The target was a transcriptional regulator of the BadM/Rrf2 family from Enterobacterales, possibly a single domain of the protein. Its site combined a central loop with neighboring strands and helices.

Target sequence: MRSDTRLSRVLHVLVHLACDSGNYTSQQLAEMLDTNAALVRRTMAGLREAGYVRSEKGHNGGWSLSCDPAQVTLLDIYKAVGITHLYNLGINRDNPHCLIENAVNDELDGALKQAESLLMNRLNEITLSHLCNKFKENNT

The starting binder was an antibody Fv: VH: QVQLVQSGAEVKKPGASVKVSCKAFGYNVDYLTIHWVRQAPGQGLEWVGWIWLPMGNLNYAQKFQGRVTMTRDTSISTAYMELSRLRSDDTAVYYCARRPTPHSPKAIWGQGTMVTVSS VL: DIQMTQSPSSVSASVGDRVTIACRASESIDNRLNWYQQRPGKAPQLLIYAANKLGSGVPSRFSGSGSGTDFTLTINSLQPEDFATYYCQQAGKTHWTFGGGTKLEIK

HC and LC mark the binder's heavy- and light-chain residues, numbered sequentially along each chain rather than by an antibody scheme. All structures and all effects of substitutions came from computational prediction, not measurement. Each design was made from and compared with the baseline, meaning the best design up to that point.

## Design 1: LC T94Y

LC T94 in CDR-L3, which rested against target G51 and C67, became tyrosine. The design was predicted to bind worse than the start. Its binding geometry was too uncertain to assign contacts, though an aromatic ring may have been too bulky so near the target backbone.

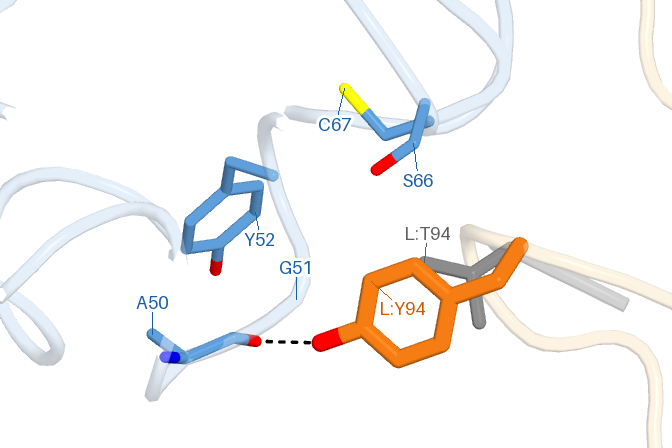
LC T94Y, with the old side chain in gray, the new one in orange, and target A50, G51, Y52, S66 and C67 in blue. Dashes in these pictures mark polar contacts in a single prediction; the text follows the consensus of the predictions, so the two can differ.

## Design 2: LC K93S

Serine replaced the adjacent LC K93, which lay against target Q71, V72 and D76, formed a salt bridge with D76, and shared a backbone hydrogen bond with D68. This substitution was expected to reduce affinity. No reliable complex emerged, but serine plausibly offered too little nonpolar surface to cover this patch.

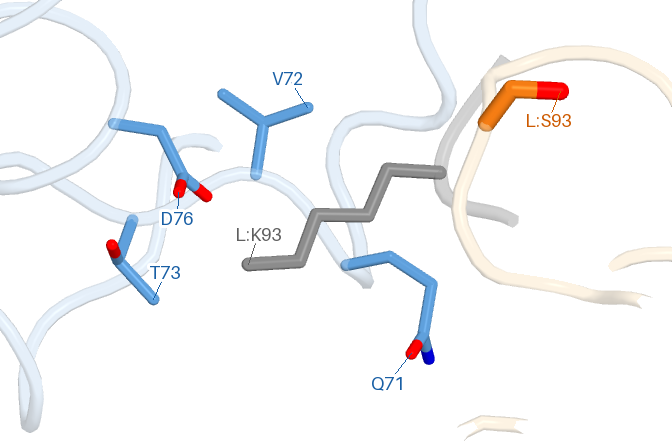
LC K93S overlaid on the earlier design's pose, with target Q71, V72, T73 and D76.

## Design 3: HC N59S

In CDR-H2, HC N59 hydrogen-bonded to target R54 and the backbone of S66. With serine there, the design came out behind in the prediction. Its placement was uncertain. An asparagine amide can donate and accept hydrogen bonds through separate atoms, and the shorter serine probably could not span the same partners.

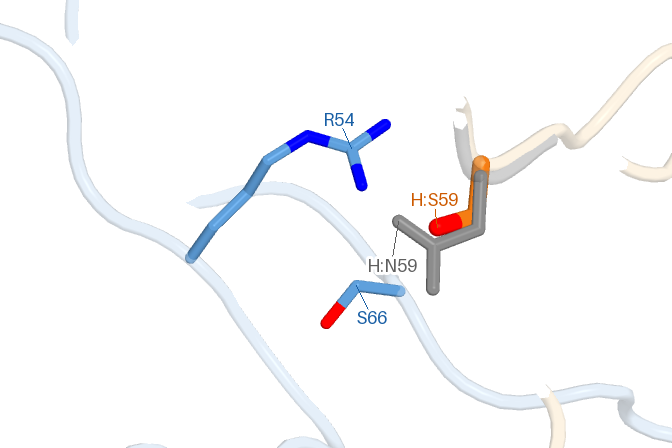
HC N59S overlaid on the earlier design's pose, with target R54 and S66.

## Design 4: HC Y31T

HC Y31 in CDR-H1, which touched and hydrogen-bonded to target N133, was changed to threonine. The substitution was expected to enhance affinity, and this design became the baseline. Threonine made no consistent target contact, while HC R99 gained a hydrogen bond to the backbone of target A70. Removing the large ring may have let the loops settle better, although the local contacts did not explain the gain.

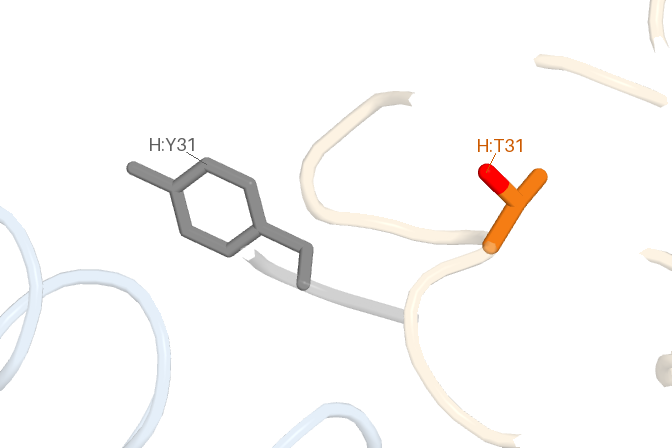
HC Y31T, with the old binder overlaid on the new pose and no target residue near enough to draw.

## Design 5: LC T94D

Aspartate took the place of LC T94 against target G51 and C67. The design fell far behind in the prediction, and its contacts could not be modelled reliably. A likely cause was the cost of stripping water from a carboxylate beside uncharged target residues.

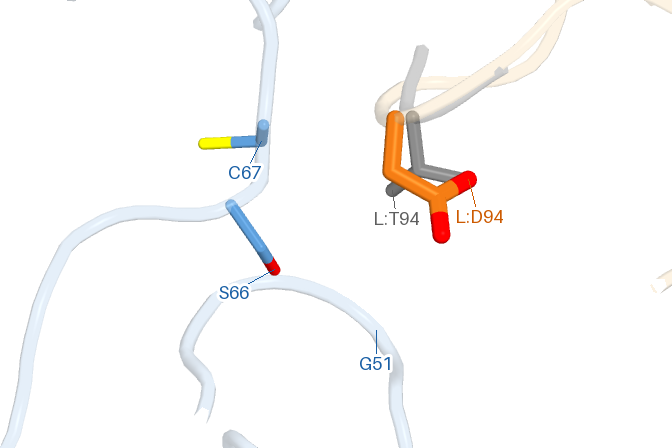
LC T94D beside target G51, S66 and C67.

## Design 6: LC K93P

LC K93, with its salt bridge to target D76 and its contacts with D68, Q71 and V72, became proline. This design was predicted to bind better and became the baseline, retaining HC Y31T.

Proline kept the backbone hydrogen bond with target D68 and nestled against Y52, Q71 and V72, while LC T94 also reached target Y52. The salt bridge from this position thus appeared dispensable. Unlike serine, proline offered a nonpolar ring and a restrained backbone, which may have held CDR-L3 in a suitable shape.

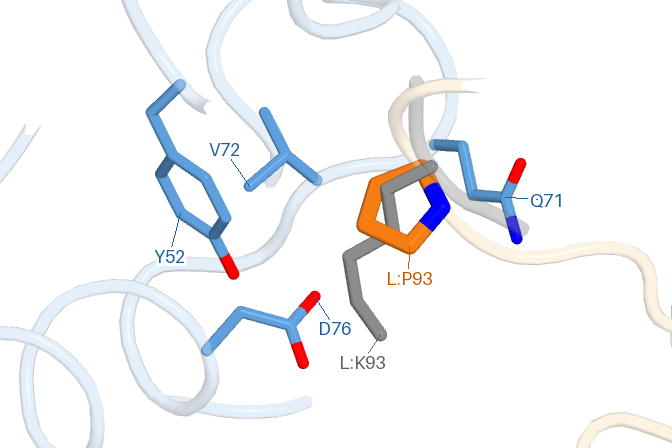
LC K93P with target Y52, Q71, V72 and D76.

## Design 7: HC P54R

Arginine replaced HC P54, a CDR-H2 residue that only grazed target K136. The change was expected to reduce affinity. Arginine hydrogen-bonded to the backbone of target C19 but brought its positive charge close to K136. HC M55 lost its contacts with target C19 and S21, and HC W50 lost target P69. Repulsion and a disturbed loop probably outweighed gains elsewhere, including a salt bridge from HC D30 to target K136.

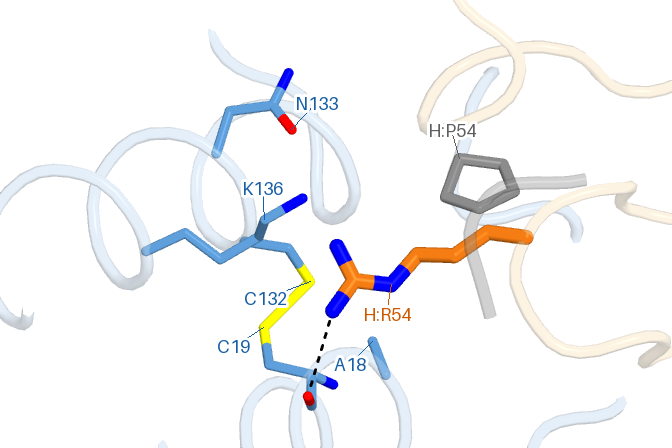
HC P54R with target A18, C19, C132, N133 and K136.

## Design 8: HC W50R

HC W50 in CDR-H2 lay across target S66, C67, D68 and P69 and was exchanged for arginine. The resulting design was predicted to bind far worse. No dependable arrangement of the complex was found. Although target D68 offered an opposite charge, a flexible arginine presumably could not replace the broad aromatic face supporting this loop.

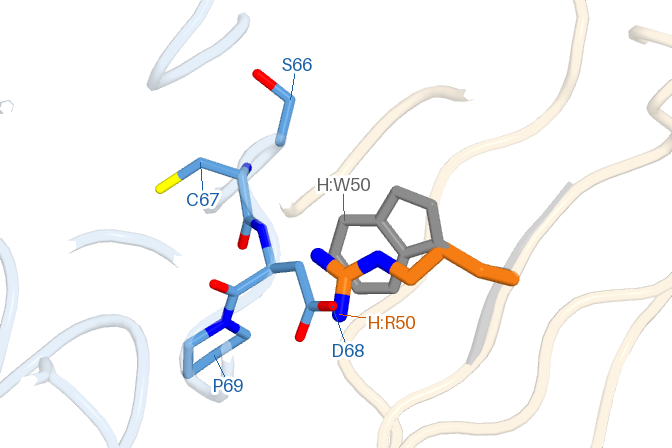
HC W50R overlaid on the earlier design's pose, with target S66, C67, D68 and P69.

## Design 9: LC T94S

LC T94, by now touching target G51, Y52 and C67, was trimmed to serine. In the prediction, the design came out behind. Serine merely brushed target G51 and S66, and LC P93 lost contact with target V72, although new hydrogen bonds appeared elsewhere. Together with the tyrosine and aspartate results, this suggested a snug, uncharged niche that threonine's methyl group helped to fill.

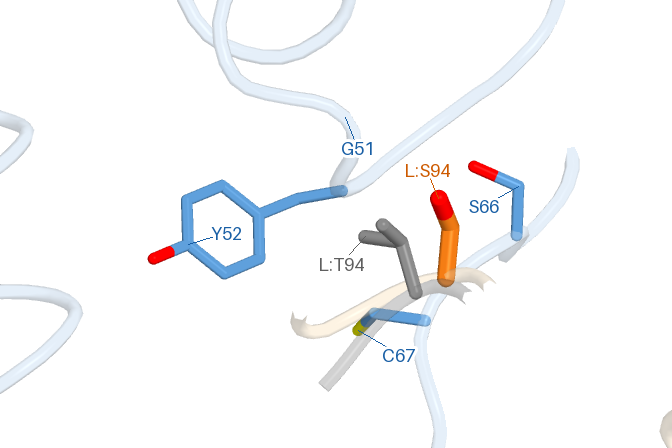
LC T94S beside target G51, Y52, S66 and C67.

## Design 10: HC N57D

HC N57 in CDR-H2, hydrogen-bonded to the backbone of target L17, became aspartate. Weaker binding was predicted. The new side chain bonded to target S21 instead. Aspartate has nearly the same shape but lacks the amide's hydrogen-bond donor, so it likely could not satisfy a backbone carbonyl.

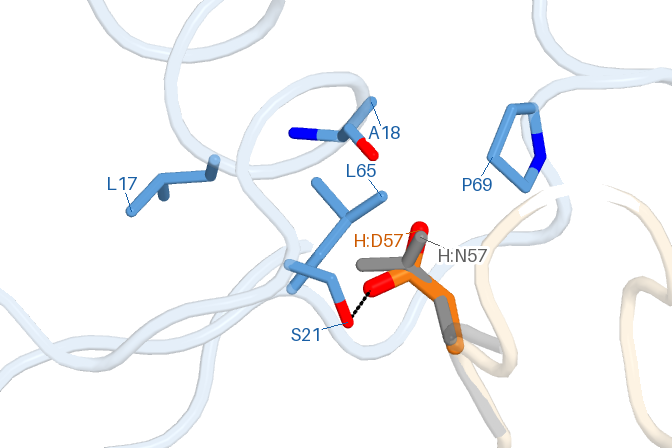
HC N57D with target L17, A18, S21, L65 and P69.

## Design 11: LC R32H

Histidine replaced LC R32 in CDR-L1, which formed a salt bridge with target D76. Predicted affinity was about the same, and the baseline stayed. Histidine made only glancing contact with target Q71. LC P93 and LC T94 lost target Y52, while HC R99 gained a hydrogen bond to target Q71. The salt bridge may have contributed little net energy, as is common for ion pairs exposed to water.

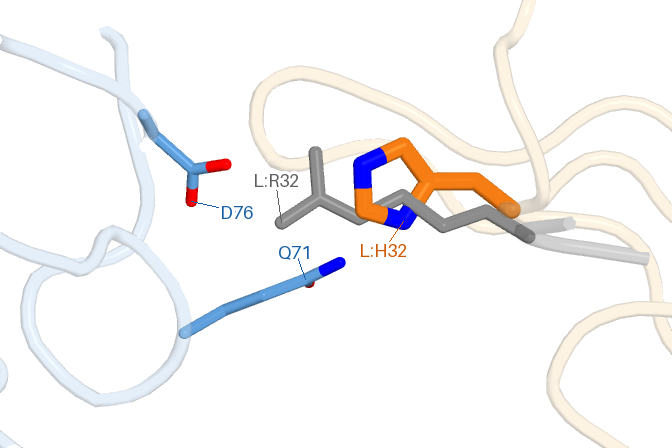
LC R32H near target Q71 and D76.

## Design 12: LC R32Y

The same LC R32, still paired with target D76, was changed to tyrosine. This design came out roughly level in the prediction, so arginine was kept. Tyrosine hydrogen-bonded to target D76. The position seemed to tolerate different polar side chains without needing a positive charge.

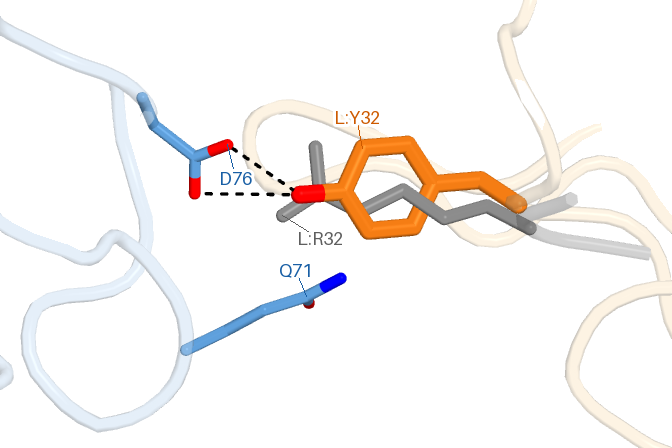
LC R32Y near target Q71 and D76.

## Design 13: HC T33E

HC T33 in CDR-H1 sat against target D68 and hydrogen-bonded to it. Substituting glutamate was expected to reduce affinity sharply. The model gave no trustworthy contacts, but a longer, negative side chain would probably have both crowded and repelled the target aspartate.

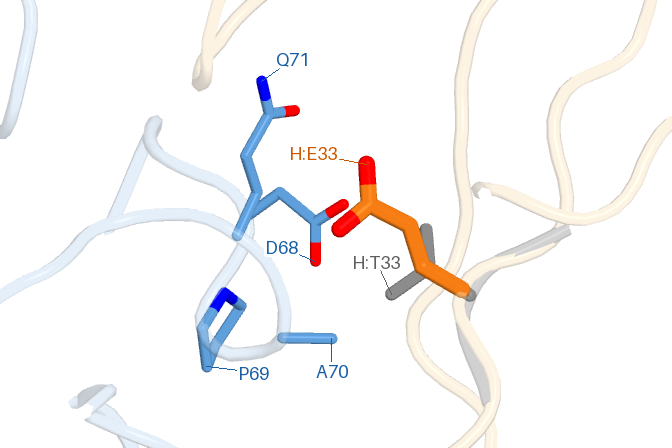
HC T33E overlaid on the earlier design's pose, with target D68, P69, A70 and Q71.

## Design 14: HC R99S

Serine replaced HC R99 in CDR-H3, which leaned on target Q71 and hydrogen-bonded to the backbone of A70. The design came out ahead in the prediction and became the baseline.

Serine hydrogen-bonded to target Q71, HC H35 gained a hydrogen bond to target D68, and HC D30 met target K136. HC W52 traded its packing against target A18 for a hydrogen bond to that residue's backbone. Meanwhile, HC W50 lost target P69, and HC M55 lost its backbone bond to target S21. The smaller residue may have let the interface reseat, though no single contact clearly accounted for the gain.

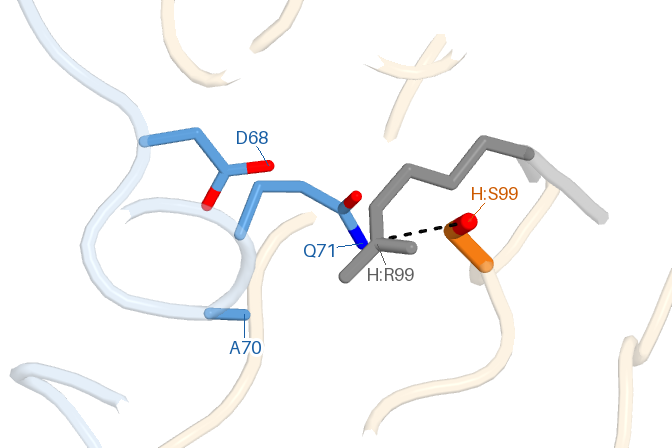
HC R99S with target D68, A70 and Q71.

## The resulting design

The best design carried HC Y31T + HC R99S + LC K93P and was predicted to bind far better than the start.

Final sequence: VH: QVQLVQSGAEVKKPGASVKVSCKAFGYNVDTLTIHWVRQAPGQGLEWVGWIWLPMGNLNYAQKFQGRVTMTRDTSISTAYMELSRLRSDDTAVYYCARSPTPHSPKAIWGQGTMVTVSS VL: DIQMTQSPSSVSASVGDRVTIACRASESIDNRLNWYQQRPGKAPQLLIYAANKLGSGVPSRFSGSGSGTDFTLTINSLQPEDFATYYCQQAGPTHWTFGGGTKLEIK

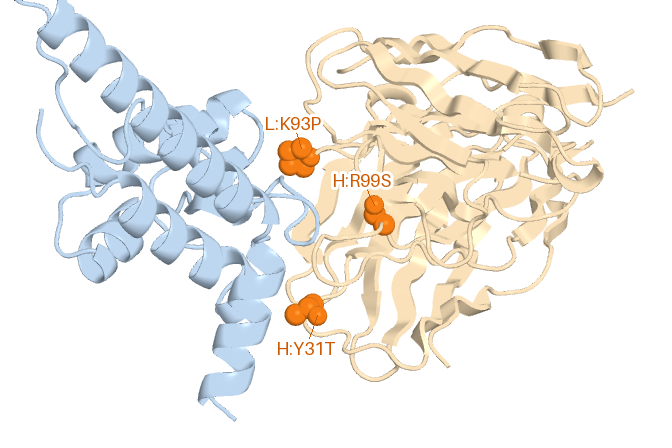
The whole final complex, with the target in pale blue, the binder in pale orange, and the side chains changed by HC Y31T + HC R99S + LC K93P as orange spheres.

## What the target favored

The predictions favored a close fit around the target loop from S66 to V72. That meant a broad aromatic face at HC W50, a small, neutral hydrogen-bonding partner for target D68 at HC T33, and compact packing by LC P93 and LC T94 near target Y52. Beside the loop, amides were preferred at HC N57, finally bonded to the backbone of target L65, and at HC N59, which bridged target R54 and S66. Small hydroxyl side chains at HC positions 31 and 99 fared better than the large originals, while LC position 32 was permissive. HC W52, HC M55 and HC P100 through H103 also lined the final interface but were not varied.

The largest predicted losses came from putting charge against the central loop, with HC T33E, HC W50R and LC T94D. The predictions also argued against arginine at HC position 54 beside target K136, aspartate at HC position 57, serine at HC position 59 or LC position 93, and either enlarging or trimming LC T94.